Editing a minibinder against a GRAM domain-containing protein

The surface this binder covers on its target, a GRAM domain-containing protein, is made mostly of strands, with a few loop residues joining in. It includes a greasy stretch of isoleucine, leucine and proline, a lysine near an aspartate, and several small polar side chains.

The target's sequence: MQDATLKSITATVQNGVAKADGKFWITETDIHFAPYNKDYGLGPLKIERSSISKVEKCLGKGAGILPITSDAIEVSLLDGSTFQFIVSNPNELVVLLSK

The starting design, a helical minibinder of 74 residues: NPGLPPTSRLLDKTAAALLAGDPNKAERYAKKFERKIKSTDMDPDAATNYNRQLKTLKRYVRLLKRIQKALALQ

Structure prediction before any mutation:
């Protein structure tokens, strides 16, 4: 198979006040996110790993403001865009995605 | 589709009630959130994420109640 899944978890994408739970998985070439409910326009996402400038831990927030967890990552792209995911294994993902 | 709930809404309602200074409403939403987690068949990663967030929200409820009690005693 040309692009095997390296890691697959449930995650929550966060964009300001908006959130969607979904399946998050990583291949050699991409990060994928498939929301269970697409009503909020928060996916599906396909992020080319070659486009990533930085991955670091960030805060998961309630109602867009209230810090509720440090188990989250921010993926920053070369074009200046960012994506935030609440995940149970943020340190592992920072290491994996920083290769 | 395996019955995994979009429980982020209850979490956000809890947070919004806390931000509005209403810890009793926040506590009611937190209880609904807890019941939703327990009644839903979800994978272990999702359960871990939600339980950690629930614990944090419960701490905020306790803190806000203590602050409001202290202010009312002035």
């Amino acid at each position: 198979m040309q692009d095997a899944t390296l890691k697959s978890i449930t995650a929550t994408v966060q964009n300001g006040v908006a959130k969607a739970d979904g399946k998050f998985w990583i291949t050699e070439t991409d990060i994928h996110f498939a929301p269970y409910n697409k009503d909020y326009g928060l996916g599906p996402l396909k992020i080319e790993r070659s486009s990533i400038s930085k991955v670091e831990k960030c805060l998961g927030k309630g109602a867009g403001i209230l810090p509720i967890t440090s188990d989250a990552i921010e993926v920053s792209l070369l074009d200046g865009s960012t994506f935030q995911f609440i995940v149970s294994n943020p340190n592992e993902l920072v290491v994996l995605l920083s290769k | 589709n395996p019955g995994l709930p979009p429980t982020s809404r209850l979490l956000d309602k809890t947070a919004a009630a806390l931000l509005a200074g209403d810890p009793n409403k926040a506590e009611r939403y937190a209880k609904k959130f807890e019941r939703k987690i327990k009644s839903t068949d979800m994978d272990p990663d999702a359960a871990t994420n939600y339980n950690r967030q629930l614990k944090t929200l419960k701490r905020y409820v306790r803190l806000l109640k203590r602050i409001q009690k202290a202010l009312a005693l002035q």

Every structure and every effect on binding here comes from computation, not experiment. Each round edits the binder and compares the result with the reference, meaning the best design so far. Edits carry forward only when they produce a new reference.

1. Is Tyr60 to Val a good idea or a bad one for binding? A bad one, as predicted binding drops. In helix 3, the tyrosine rests against the target's Leu66 and Pro67 and hydrogen-bonds to that proline's backbone. Valine keeps no steady contact, probably because it is too short to reach.

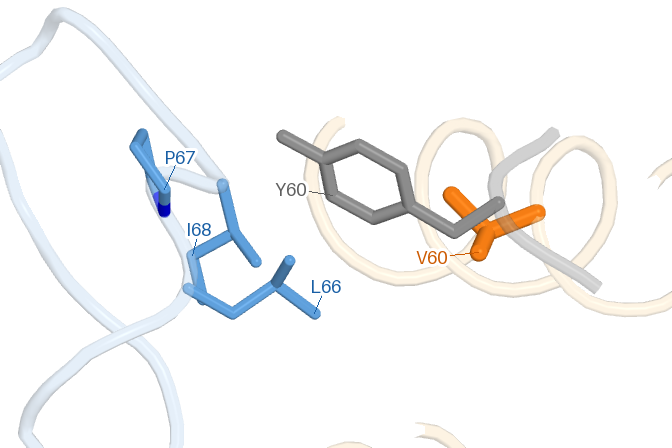
Tyr60 to Val, with the old side chain in gray, the new one in orange and the target's Leu66, Pro67 and Ile68 in blue. Each close-up shows one of several predicted models, with close polar atoms joined by dashes; the discussion ignores those that don't recur across predictions.

2. What does Asp43 to Ile do to binding? It leaves predicted binding about the same. This loop residue gives up its hydrogen bond to the target's Thr10, and isoleucine finds no lasting partner. The binder's Tyr60 also eases off the target's Pro67, so neither contact seems essential.

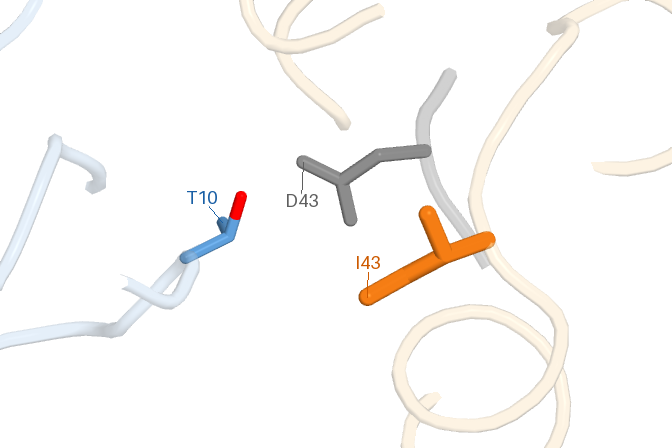
Asp43 to Ile, beside the target's Thr10.

3. Does Tyr60 to Trp favor or disfavor forming the complex? Neither, in the prediction. Tryptophan loses the packing and hydrogen bond at the target's Pro67 but still lies against Leu66. Set beside the valine result, this suggests that a large ring reaching Leu66 matters more than tyrosine's hydroxyl.

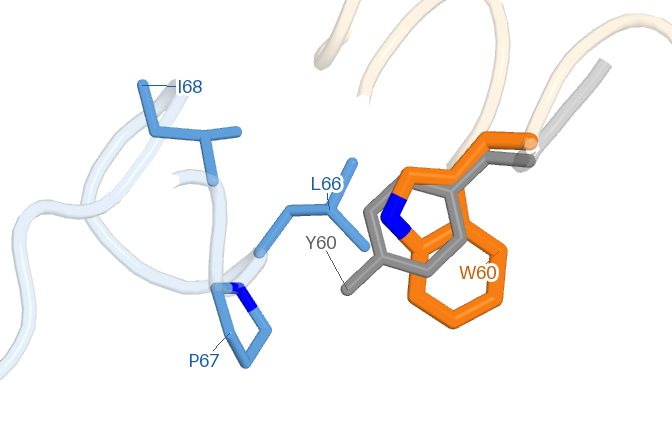
Tyr60 to Trp, with the target's Leu66, Pro67 and Ile68.

4. Ala15 to Glu: a good move or a bad one? A bad one, with computed binding falling. The helix 1 alanine nestles against the target's Gly62 and Leu66. Glutamate keeps Gly62 and gains a salt bridge to the target's Lys19, but the binder shifts: its Leu11 leaves the target's Ile68, and its Asp12 loses a hydrogen bond to the target's Ala63 backbone. The new charge pair apparently cannot pay for the disturbed fit.

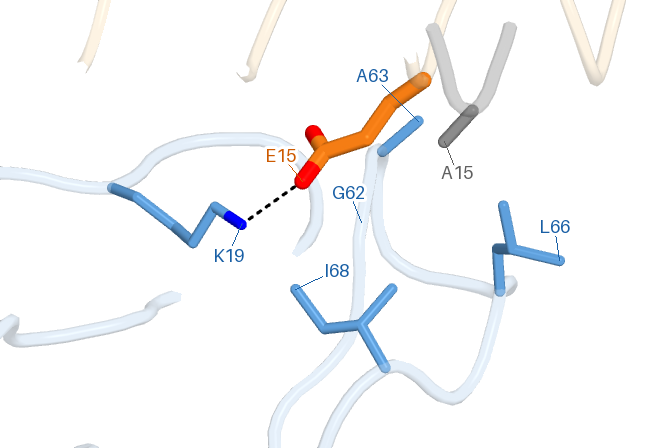
Ala15 to Glu, among the target's Lys19, Gly62, Ala63, Leu66 and Ile68.

5. How does Thr7 to Met affect binding? It enhances predicted binding, and this design becomes the reference. The contacts do not explain why. Both side chains merely graze the target's Asp21 from helix 1, while the binder's Leu18 and Tyr60 loosen their packing against the target's Leu66 and Pro67, respectively.

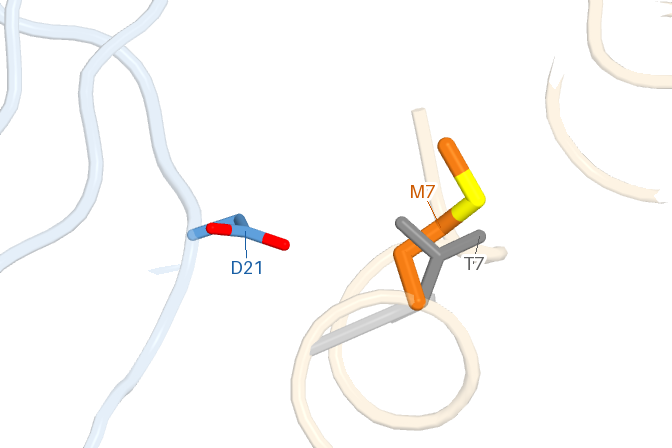
Thr7 to Met, near the target's Asp21.

6. Is the complex helped or hindered by Leu18 to Ile? Neither, as modelled binding holds about steady. Isoleucine, in helix 1, settles against the target's Leu66, which the reference's leucine only brushes. Closer contact between similar greasy groups brings no clear benefit here, so leucine stays.

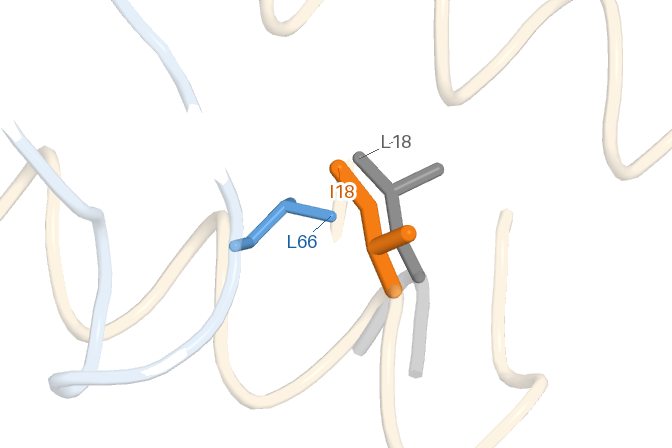
Leu18 to Ile, next to the target's Leu66.

7. Are Asp12 to Trp and Asp45 to Ser a good idea together? No, predicted binding drops sharply. Asp12, in helix 1, forms a salt bridge with the target's Lys19 and a hydrogen bond to its Ala63 backbone. Tryptophan offers only packing, against the target's Val17 and Ala63, and the binder's Ser8 loses its hydrogen bond to the target's Asp21. In helix 3, Ser45 adds hydrogen bonds to the target's Ser88 and Thr10 backbone. The lost polar links on helix 1 are a plausible cause, though the two edits cannot be separated.

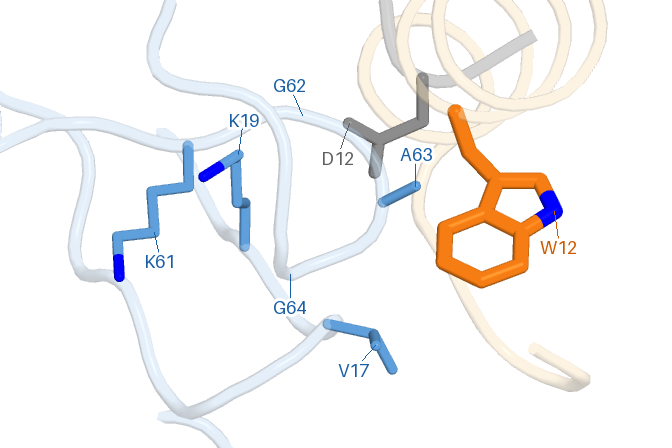
Asp12 to Trp, with target residues including Val17, Lys19 and Ala63.

8. What happens to binding with Ala15 to Trp? It is predicted to be severely impaired. The binder can no longer be placed reliably on the target, so there are no new contacts to read. As with glutamate, the likely trouble is size: the space against the target's Gly62 and Leu66 seems to suit something as small as a methyl group.

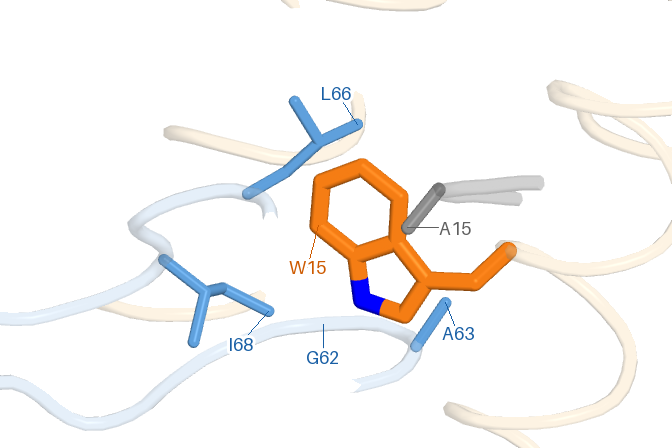
Ala15 to Trp, with the target's Gly62, Ala63, Leu66 and Ile68.

9. Do Ser8 to Tyr and Asp12 to Pro favor or disfavor the complex? They strongly disfavor it in the prediction, and no trustworthy bound arrangement emerges. The edits remove the side chains that bond to the target's Asp21 and Lys19. Tyrosine may crowd the interface and proline may distort helix 1, but either or both could be responsible.

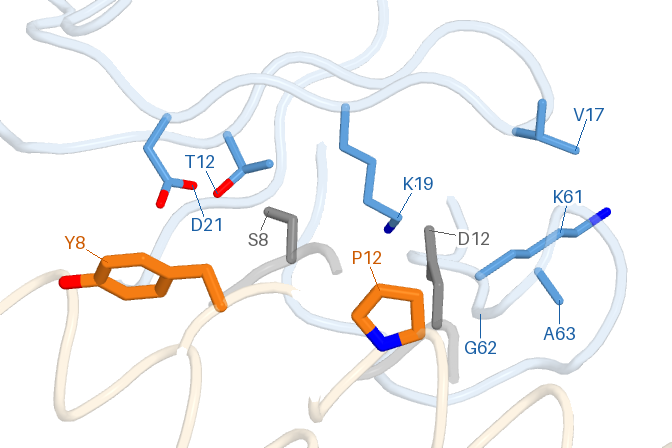
Ser8 to Tyr and Asp12 to Pro, with target residues including Lys19, Asp21 and Ala63.

10. Is Asp12 to Gly good or bad for binding? Bad, since expected affinity falls. Glycine hardly reaches the target's Ala63 and makes neither the hydrogen bond there nor the salt bridge to Lys19. The binder's Ala15 and Arg52 lose contacts too. This single edit supports a role for aspartate's polar links, although glycine's flexibility may also loosen the helix.

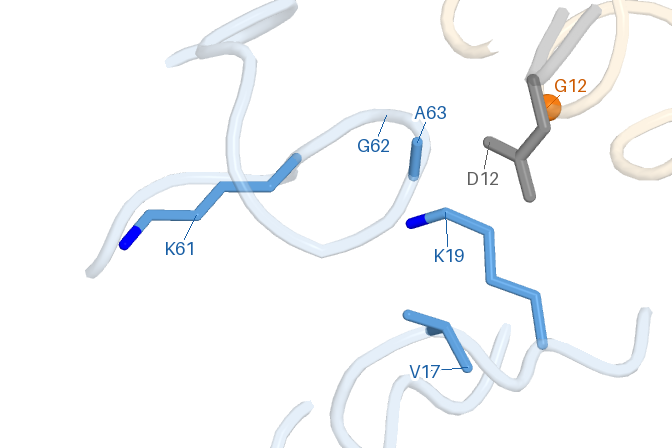
Asp12 to Gly, near the target's Val17, Lys19, Lys61, Gly62 and Ala63.

11. What do Asp12 to Met and Asp45 to Asn do to binding? They greatly impair computed binding. Methionine only skims the target's Val17 and Ala63 and has no charge to pair with Lys19. Asn45, like the aspartate before it, makes glancing contact with the target's Ile9 and Ser88. Suspicion falls on position 12, but a cost at position 45 cannot be excluded.

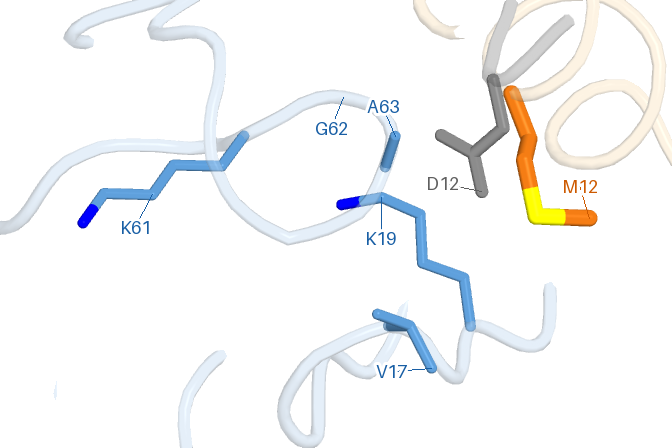
Asp12 to Met, with target residues including Val17, Lys19 and Ala63.

12. Is complex formation more or less favorable with Leu4 to Val? Neither, according to the prediction. Both side chains lean on the target's Tyr36 from the binder's opening loop, so a smaller hydrophobic group appears sufficient. The reference keeps its leucine.

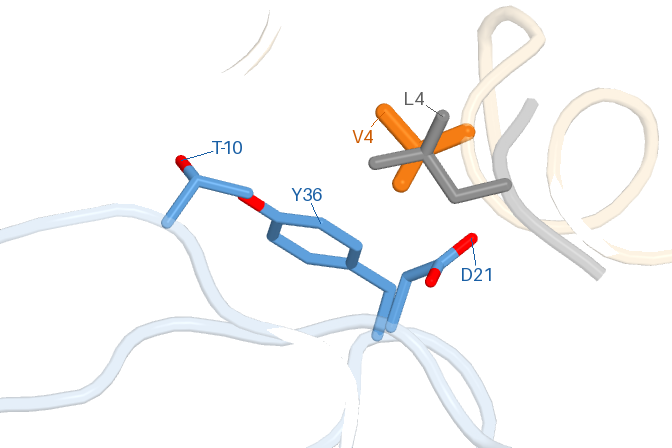
Leu4 to Val, with the target's Thr10, Asp21 and Tyr36.

13. Asn49 to Met: good idea or bad? A very good one, as predicted affinity rises greatly and the edit joins Met7 in a new reference. From helix 3, asparagine packs only against the target's Ser88, whereas methionine also reaches Thr10, Ala11, Ile86 and Val87. Its long, flexible, nonpolar side chain probably fills space that asparagine leaves open. Helix 1 gains contacts as well, though the binder's Gln53 and Leu57 lose some packing.

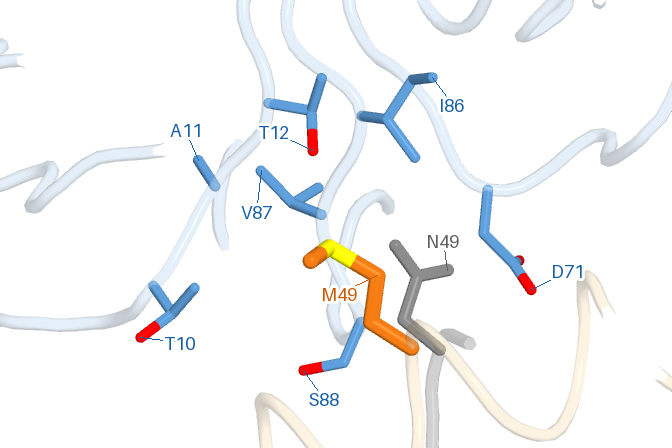
Asn49 to Met, among target residues including Thr10, Ala11, Ile86, Val87 and Ser88.

14. How does binding respond to Leu11 to Val plus Asp43 to Pro? Modelled binding improves, and both edits enter the reference. Val11, in helix 1, gives up leucine's close packing against the target's Lys19 and Ile68, and Pro43 drops the loop's hydrogen bond to the target's Thr10. Elsewhere, the binder's Asp45 now bonds to that threonine's backbone, while its Tyr50 and Gln53 press against the target's Asp21 and Thr69, respectively. The binder may be seating itself better, but neither edit can claim the credit alone.

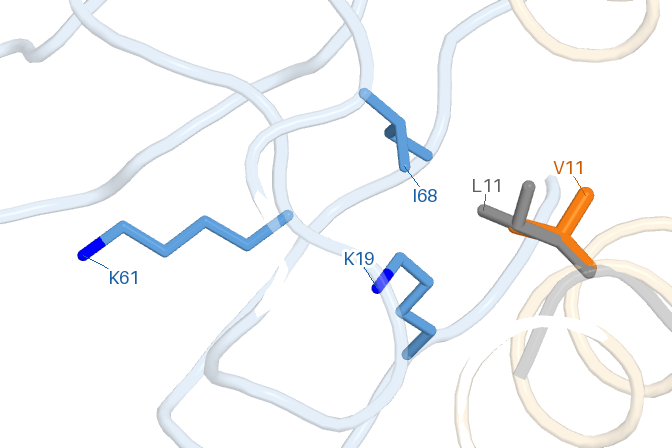
Leu11 to Val, with the target's Lys19, Lys61 and Ile68.

15. Does Lys36 to Arg favor or disfavor the complex? Neither, as predicted binding is essentially unaffected. This helix 2 position keeps its positive charge, and neither side chain has a lasting contact with the target.

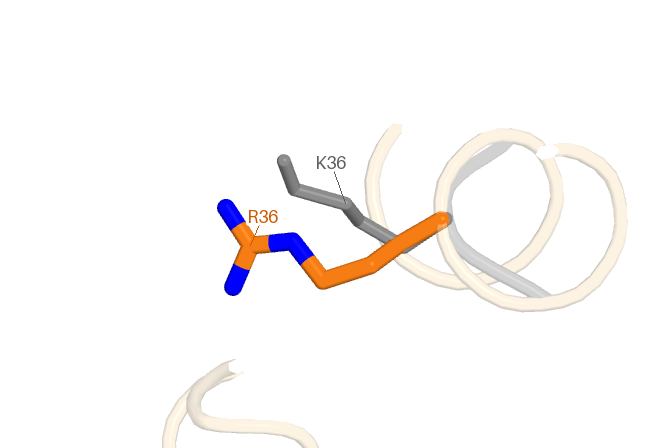
Lys36 to Arg, with no target residue close enough to draw.

16. Is Tyr50 to Arg a good or a bad trade? A bad one, because computed binding weakens. The helix 3 tyrosine both hydrogen-bonds to the target's Asp21 and lies against it. Arginine makes a salt bridge there instead, but the binder's neighboring Met49 loses its hold on the target's Thr10, Ala11 and Ser88. The ring may help keep that methionine in place.

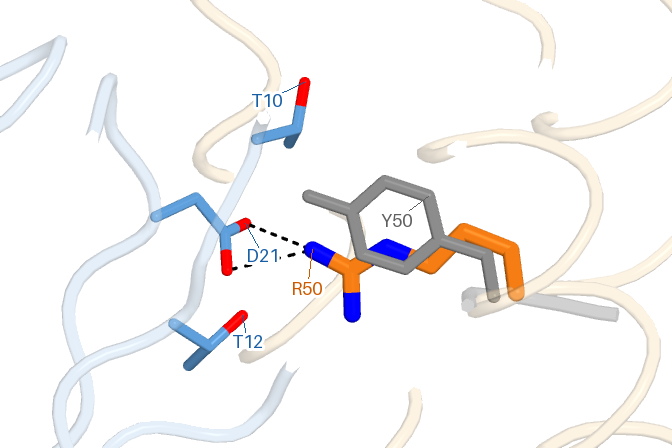
Tyr50 to Arg, with the target's Thr10, Thr12 and Asp21.

The best design overall is the reference from round 14. It carries Thr7 to Met, Leu11 to Val, Asp43 to Pro and Asn49 to Met, and is predicted to bind far better than the start, with a confidently modelled interface.

Its sequence: NPGLPPMSRLVDKTAAALLAGDPNKAERYAKKFERKIKSTDMPPDAATMYNRQLKTLKRYVRLLKRIQKALALQ

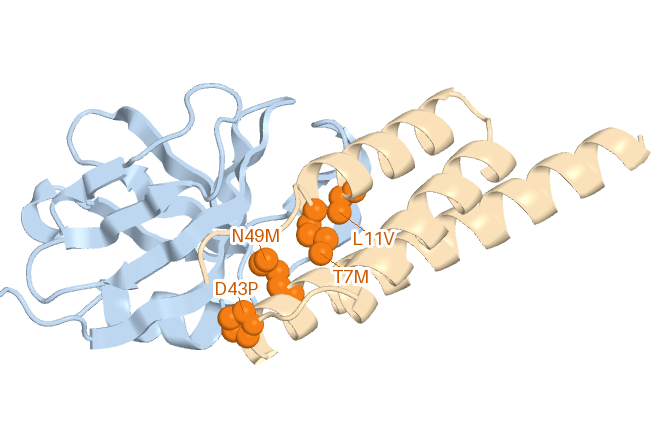
The whole final complex, with the target in pale blue, the binder in pale orange and the side chains that differ from the start as orange spheres.

So what does this target want from a binder? The predictions favor an interface carried by helices 1 and 3. On helix 3, they favor a long nonpolar side chain such as methionine at position 49, reaching the target's Ala11, Ile86 and Val87. They also favor tyrosine at 50, against the target's Asp21, and a large aromatic ring at 60, over the target's Leu66.

On helix 1, they favor a small alanine at 15 and an aspartate at 12, which pairs with the target's Lys19 and bonds to its Ala63 backbone. Methionine at 7 helps for reasons that remain unclear, and valine at 11 helps in combination with proline at 43. Binder positions 4, 18 and 36 tolerate the conservative swaps tried.

The things to avoid, on these predictions, are bulk at 15, losing the aspartate at 12, and a short side chain at 60. A new salt bridge also deserves caution when it disturbs the surrounding packing, since those made from positions 15 and 50 both come with weaker predicted binding.